Scientist: The target is a bacterial addiction module toxin of the HicA family: MSRLPRGLPAKKVVRALARAGFYVRRRRGGSHMILRRDQPYAQVVVPDHRSLDTGTLDNILEGAGLTIDQFLDLL

The starting nanobody, numbered sequentially like the target, is: QVQLQESGGGLVQPGGSLRLSCAASGSISSFRGTGWYRQPPGKQREWVATIYRNGNIYYADSVKGRFAISRDNAKNTVYLQMNDLKPEDTAVYYCNAIDRYSNSWGQGTQVTVSS

Folding the sequences together gives this model.
């Protein structure tokens, strides 16, 4: 059963990804953040929104190669 | 629970080749990513190669050009073709698979590159 939190702000998602080894590479168009991890290599785009829907969050986690539980542990 | 089983390890001379296989108990088409890690003697486990669900493939710098990861979805198997092997490639090689809910590891297969 998916247990992804609803409505997480981008700041919390970025912080959790940082704990998984991602860093912000740059901002795109002022509304999106490009995050990269070097080992294993991955790159994800996080919309810089106050509230991210669970579908967007799940897509971010897929690109990051993280399970739901891995992500929750990093919040 | 997805189970992963590596095979294909062994003793090989420098410059030789080996092909590792990782058989999964479930469909590998559902994995977000599958890959290979290795643990050299006395060192921490290190990343080797990953193939993501969308087909993107990435390698650690130390193996680029020598190793090739691939998958066969019909056989639920991920492969690591290792060419031009060097003594520093000696390690236990582990298969890893991640889906939405689980992070699974194989038991490892020993690769020893020695004159």
């Amino acid at each position: 059963m998916s247990r992804l939190p609803r409505g997480l702000p981008a700041k919390k998602v970025v912080r959790a990804l940082a704990r998984a080894g991602f860093y912000v590479r740059r901002r795109r168009g002022g509304s999106h953040m490009i995050l990269r991890r070097d080992q294993p290599y991955a790159q994800v785009v996080v919309p810089d929104h106050r509230s991210l829907d669970t579908g967007t969050l799940d897509n971010i986690l897929e690109g990051a190669g993280l399970t739901i539980d891995q992500f929750l542990d990093l919040l | 629970q997805v189970q992963l089983q590596e095979s294909g390890g062994g003793l090989v001379q420098p410059g030789g080749s080996l092909r590792l296989s990782c058989a999964a108990s479930g469909s590998i088409s559902s994995f977000r990513g599958t890959g290979w890690y290795r643990q050299p003697p006395g060192k921490q486990r290190e990343w080797v190669a990953t193939i993501y669900r969308n087909g993107n493939i990435y390698y650690a710098d130390s193996v680029k050009g020598r190793f090739a990861i691939s998958r066969d979805n019909a056989k639920n198997t991920v492969y690591l073709q290792m060419n031009d092997l060097k003594p520093e490639d000696t390690a236990v090689y582990y298969c890893n698979a991640i889906d939405r809910y689980s992070n699974s590891w194989g038991q490892g297969t020993q690769v020893t590159v020695s004159s």

Colleague: Every structure and outcome here comes from computational prediction, with nothing measured in an experiment.

Scientist: What happens when the nanobody takes Y52R in CDR2 and R100T in CDR3?

Colleague: Y52 rests against target Y41 and hydrogen-bonds to its backbone. R100 forms a salt bridge with target D58, lies against target I68, and shares a backbone-to-backbone hydrogen bond with it. The pair is predicted to diminish binding greatly, leaving no reliable placement on the target. Losing the ring, the salt bridge or both could be responsible. The starting design remains the running best.

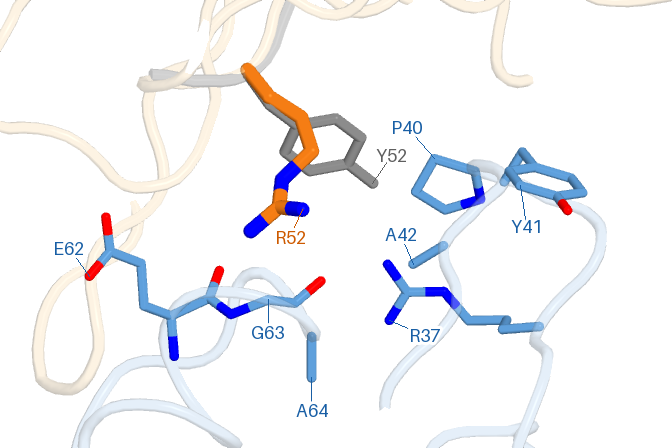
Y52R overlaid on the earlier pose, with the old side chain in gray, the new one in orange, and target residues including Y41 and G63 in blue. Throughout, dashed lines are the polar contacts of just the one model drawn; the discussion ignores those that don't recur across predictions.

Scientist: How about R32W, in CDR1?

Colleague: R32 makes a salt bridge with target D58, hydrogen-bonds to the backbones of target D58 and L66, and lies along target L61 and E62. Tryptophan is computed to be highly unfavorable, and no convincing complex emerges. A rigid, neutral ring probably cannot replace a flexible arginine whose charged tip donates several hydrogen bonds at once.

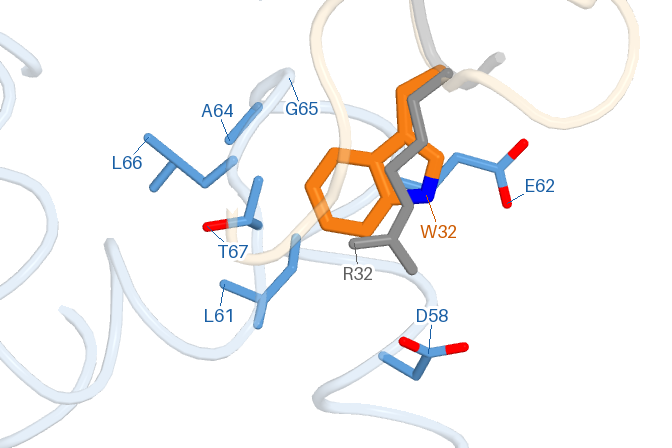
R32W on the earlier pose, near target D58, L61, E62 and L66.

Scientist: What does N103S do?

Colleague: N103, in CDR3, only grazes target T67 and Q70. This swap is predicted to boost binding, so it joins the running best. Serine brushes the same residues just as lightly. A smaller polar side chain may sit more easily at this edge, but the contacts don't explain the gain.

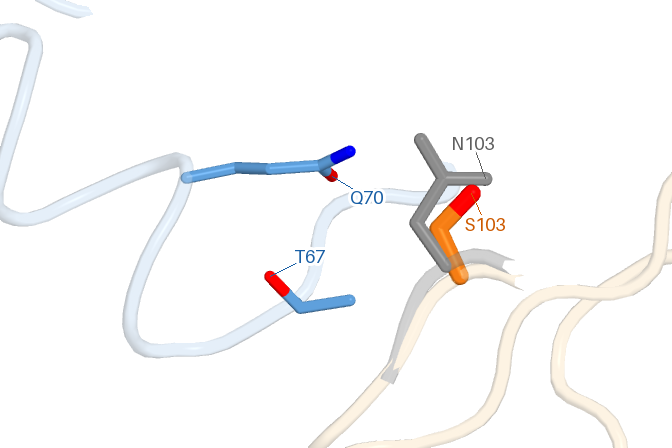
N103S beside target T67 and Q70.

Scientist: With S103 in place, what about Y58F in the nanobody's CDR2?

Colleague: Y58 leans against target Y41. Removing just its hydroxyl is computed to be strongly unfavorable, and the nanobody's position becomes uncertain. That suggests the ring alone is not enough, although the hydroxyl has no identified hydrogen bond to the target that would explain why.

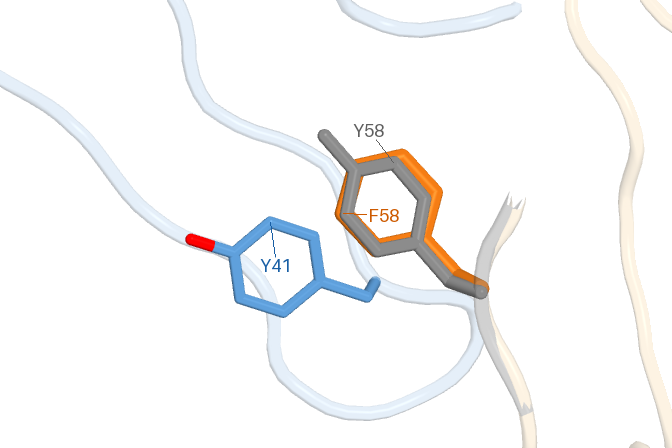
Y58F overlaid on the earlier pose, next to target Y41.

Scientist: And R53V together with R100N?

Colleague: Both arginines form salt bridges, R53 from CDR2 to target E62 and R100 to target D58. Replacing them is predicted to diminish binding sharply. The nanobody docks differently, with V53 against target R19 and N100 against target Y23. The positive charges likely help hold it at the acidic patch, though their separate roles can't be untangled here.

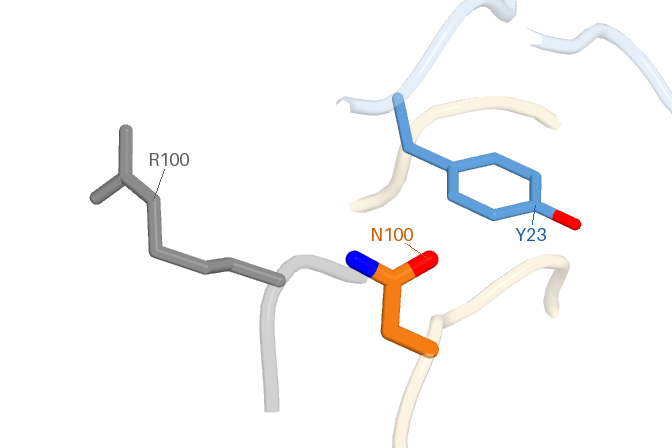
R100N near target Y23, with the earlier binder overlaid on this design's pose.

Scientist: How does R32F fare?

Colleague: This removes the arginine that pairs with target D58 and bonds to the target backbone at D58 and L66. The design is computed to be very unfavorable, with no dependable docking arrangement. Phenylalanine could in principle cover target L61, but its side chain offers neither a charge nor a hydrogen-bond donor.

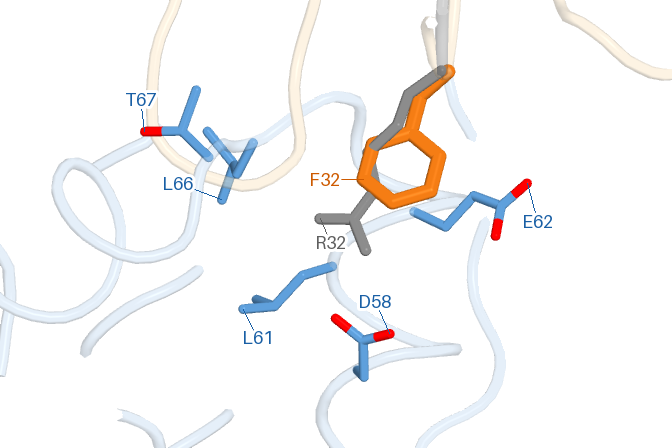
R32F on the earlier pose, among target D58, L61, E62 and L66.

Scientist: What if R32N is combined with R100F?

Colleague: The two arginines share target D58 as their salt-bridge partner. Changing both is predicted to diminish binding by a wide margin. The nanobody moves to another surface, where N32 meets target A18 and R19, and F100 meets target V14 and A18. With neither charge facing D58, the original site presumably loses much of its attraction.

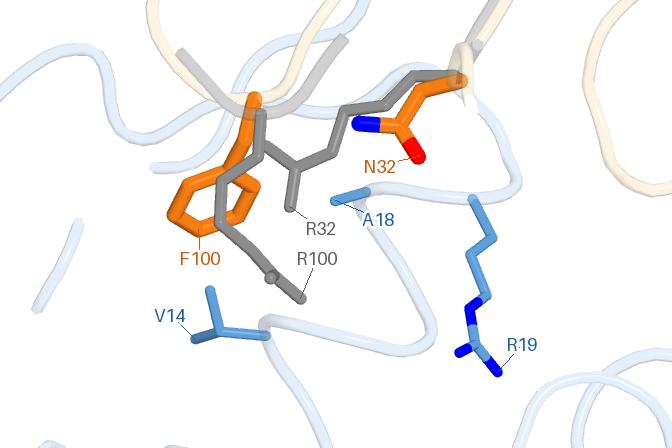
R32N and R100F near target V14, A18 and R19, with the earlier binder overlaid on this design's pose.

Scientist: What comes of Y58L with Y101F?

Colleague: Y58 contacts target Y41, while Y101 in CDR3 rests on target I68. Together the swaps are computed to be heavily unfavorable, and the complex is too uncertain to read contacts from. Since phenylalanine also fares poorly at nanobody position 58, leucine there may be enough to account for this. The effect of Y101F alone is unknown.

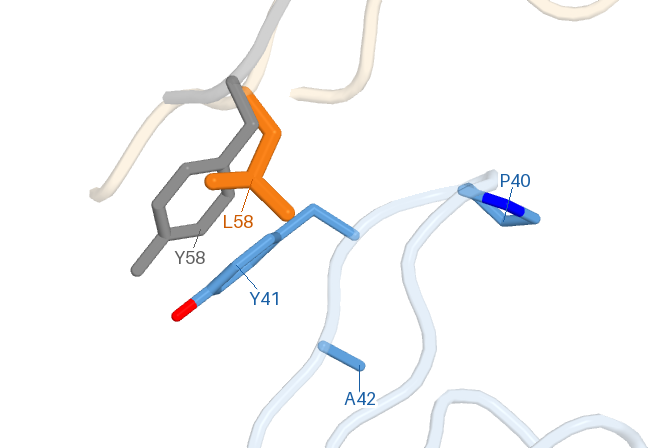
Y58L on the earlier pose, beside target P40, Y41 and A42.

Scientist: And Y52I by itself?

Colleague: In the running best, Y52 touches target Y41 and hydrogen-bonds to its backbone. Isoleucine is predicted to diminish binding severely, and no trustworthy pose results. A short, branched hydrocarbon has neither tyrosine's flat face nor its polar tip, and either loss could matter.

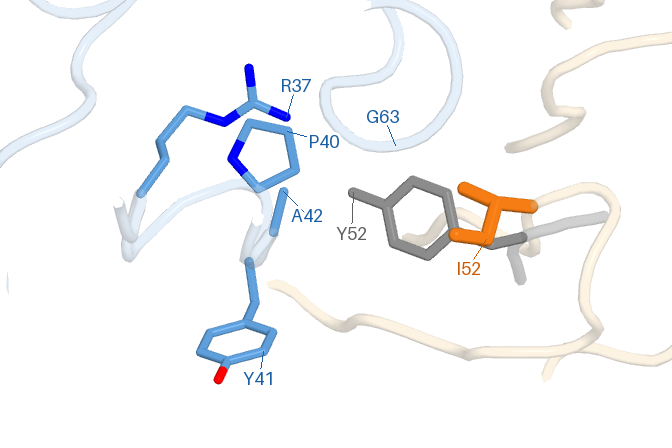
Y52I with target R37, P40, Y41, A42 and G63.

Scientist: What about R32Y plus D99S?

Colleague: R32 ties into target D58 and the target's L66 backbone, whereas D99 in CDR3 only skims target T67. This combination is computed to be deeply unfavorable, with no settled position for the nanobody. The other aromatic swaps at position 32 make the lost arginine the likelier cause, but D99S isn't tested separately.

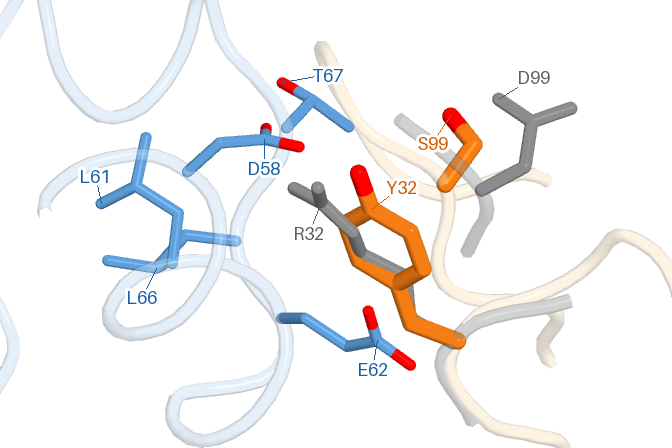
R32Y and D99S on the earlier pose, near target D58, L66 and T67.

Scientist: What is the effect of S102G?

Colleague: S102, also in CDR3, has only a glancing contact with target T67. The swap is predicted to diminish binding greatly. Glycine keeps that faint contact, so the interface offers no clear explanation. One possibility is that its extra backbone freedom loosens the loop carrying R100 and Y101.

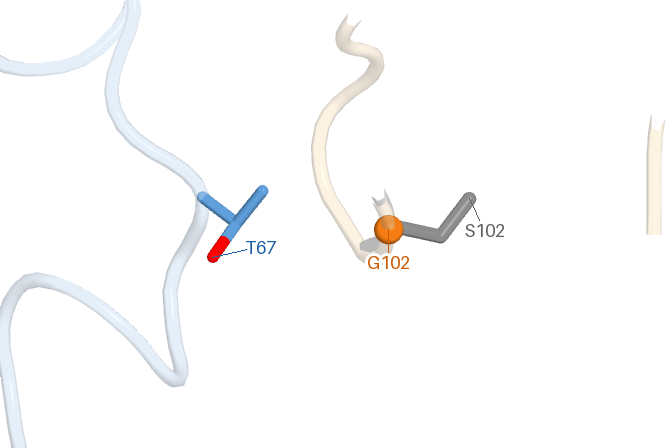
S102G next to target T67.

Scientist: How do G33N and Y52R do together?

Colleague: G33 in CDR1 has no consistent contact with the target, and Y52 holds onto target Y41. The design is computed to be strongly unfavorable. N33 just reaches target E62 and G65, R52 lies against target G63, and the nanobody's R32 loses its packing with target L61. Either replacing the tyrosine or disturbing R32 could contribute.

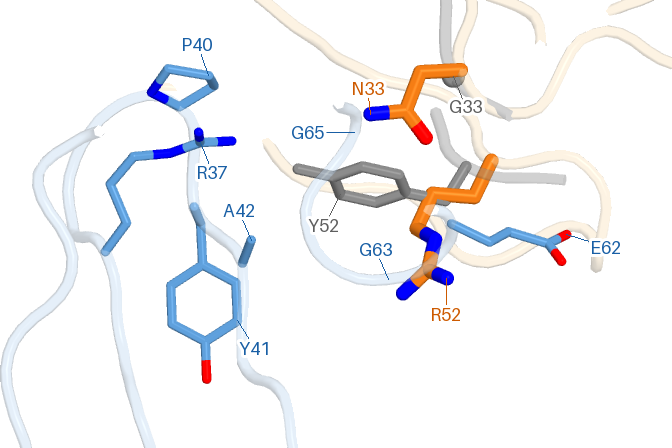
Y52R and G33N among target Y41, E62, G63 and G65.

Scientist: And G33L alone?

Colleague: The glycine has no side chain and no stable partner on the target. Leucine is computed to be favorable, and the running best now carries G33L and N103S. L33 settles against target G65, while Y52 stops packing against target Y41 but keeps the hydrogen bond to its backbone. Because G65 leaves the target backbone exposed, leucine may be filling space above it.

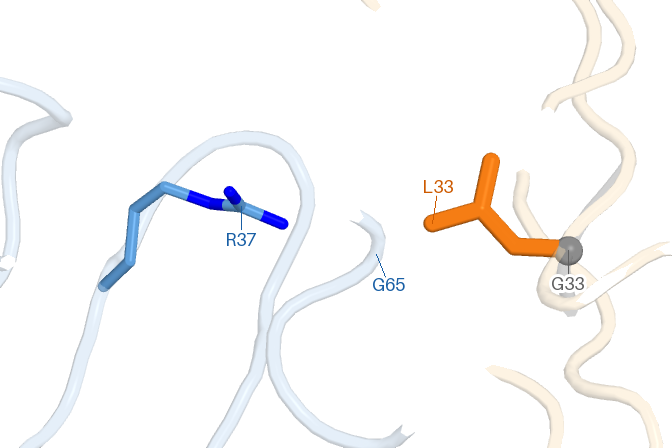
G33L with target R37 and G65.

Scientist: On that background, what do F31L and Y52R give?

Colleague: F31 in CDR1 makes no lasting target contact, and Y52 still bonds to the backbone of target Y41. These swaps are predicted to diminish binding steeply. L31 also finds no regular partner, R52 rests on target G63, and nanobody Y101 loses a contact it has with target M1 in the running best. Every design containing Y52R fares poorly, which casts suspicion on it, though it never appears alone.

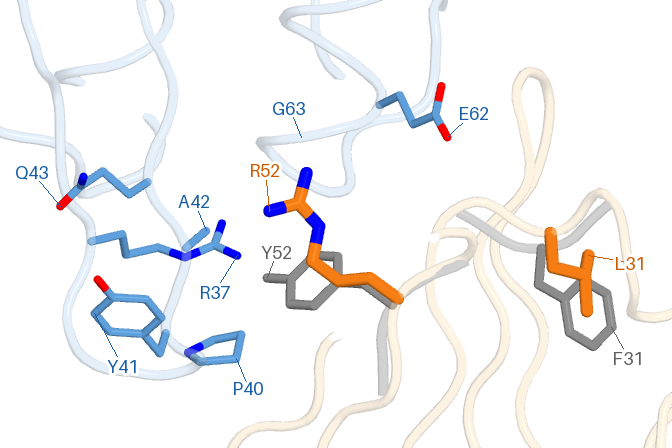
Y52R and F31L, with target residues including Y41, E62 and G63.

Scientist: What does R100Y do?

Colleague: R100 pairs with target D58 and meets target I68 through both packing and a backbone hydrogen bond. Tyrosine is computed to be very unfavorable, and the nanobody can't be placed with confidence. In principle it could keep the backbone bond and cover I68, so the missing positive charge is the likeliest problem.

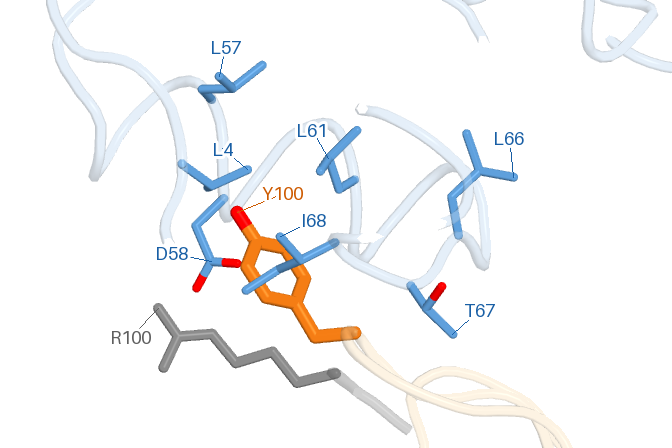
R100Y on the earlier pose, near target D58, L61 and I68.

Scientist: How about T34V with D99T?

Colleague: T34 in CDR1 has no persistent target contact, and D99 lightly brushes target L66 and T67. The pair is predicted to boost binding, and both swaps enter the running best. V34 still has no regular partner and T99 keeps the same light contacts, but other nanobody residues shift. Y52 trades its bond to target Y41 for packing and a backbone hydrogen bond at target G63. R32 regains a hydrogen bond to the backbone of target D58, and L33 leaves target G65.

Removing a negative charge near an acidic surface may help, or valine may reseat CDR1 from within. Neither swap can take the credit alone.

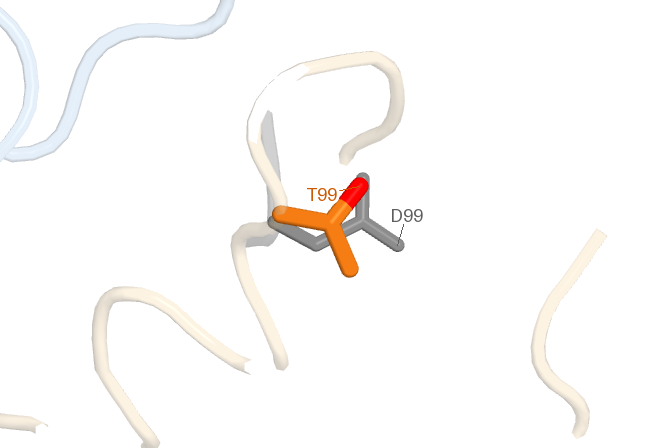
D99T, with no target residue close enough to be drawn.

Scientist: What happens with R32Y alone in this design?

Colleague: R32 has its salt bridge to target D58, its bonds to the target backbone at D58 and L66, and its packing along target L61 and E62. The swap is predicted to diminish binding drastically, leaving no credible pose. Tyrosine's hydroxyl apparently can't stand in for arginine's charged network.

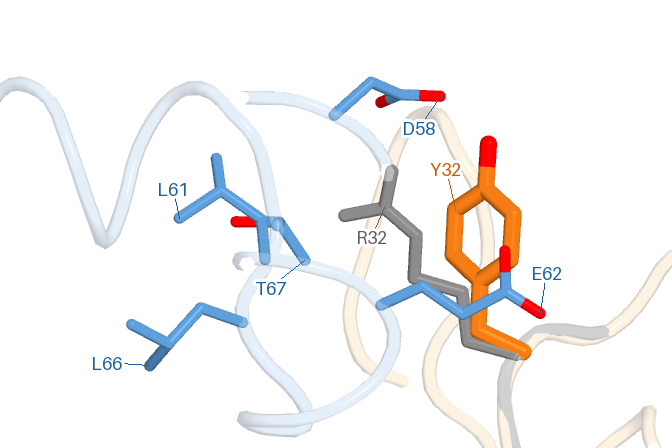
R32Y on the earlier pose, beside target D58, L61, E62 and L66.

Scientist: And R32M?

Colleague: It replaces the same arginine, stretched along target L61 and E62 and paired with target D58. Methionine is computed to be highly unfavorable, and the docking is again unresolved. It is long and flexible, so ring bulk is unlikely to be the whole problem at this position. What all the replacements lack is arginine's charged, hydrogen-bonding tip.

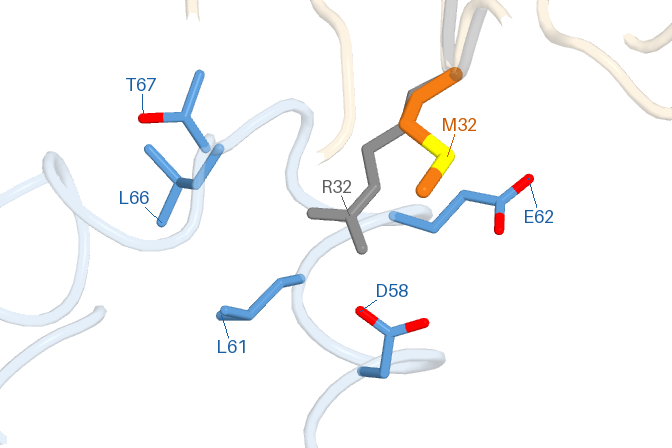
R32M on the earlier pose, near target D58, L61, E62 and L66.

Scientist: Which design comes out best overall?

Colleague: The one carrying G33L, T34V, D99T and N103S. It is computed to be far more favorable than the start, with a confidently predicted interface: QVQLQESGGGLVQPGGSLRLSCAASGSISSFRLVGWYRQPPGKQREWVATIYRNGNIYYADSVKGRFAISRDNAKNTVYLQMNDLKPEDTAVYYCNAITRYSSSWGQGTQVTVSS

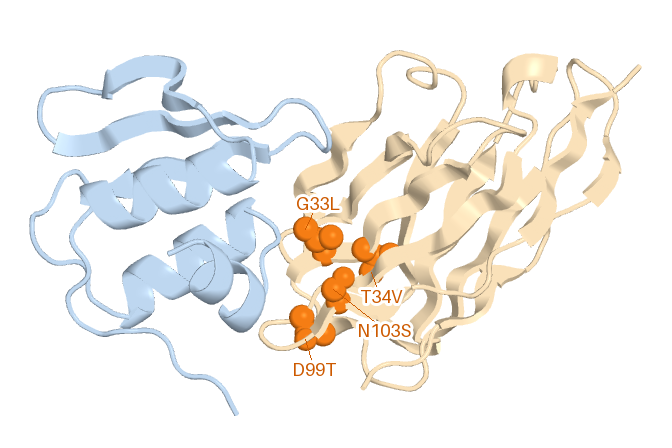
The whole final complex, with the target in pale blue, the binder in pale orange, and the side chains that differ from the start as orange spheres.

Scientist: So what does this target want from a binder?

Colleague: The predictions favor positive charge facing its acidic helical residues, with nanobody R32 and R100 on target D58 and nanobody R53 on target E62. The case for arginine is strongest at position 32, where it also bonds to the target backbone, and least certain at 53, which is never changed alone.

Around those charges, they favor aromatic and hydrophobic cover. The nanobody's framework W47 lies on target P40 and Y41, its Y58 on target Y41, its Y52 on target G63, its I98 on target G65, and its Y101 on target M1 and I68. Single swaps support keeping tyrosine at 52 and 58, while the roles of W47, I98 and Y101 rest mainly on modelled contacts.

The predicted gains come from beside the main contacts: leucine at nanobody position 33, serine at 103, and valine at 34 together with threonine at 99. The changes to avoid are neutral replacements for the interface arginines, even large aromatic ones, loss of the tyrosine at 52 or the hydroxyl at 58, and glycine at 102.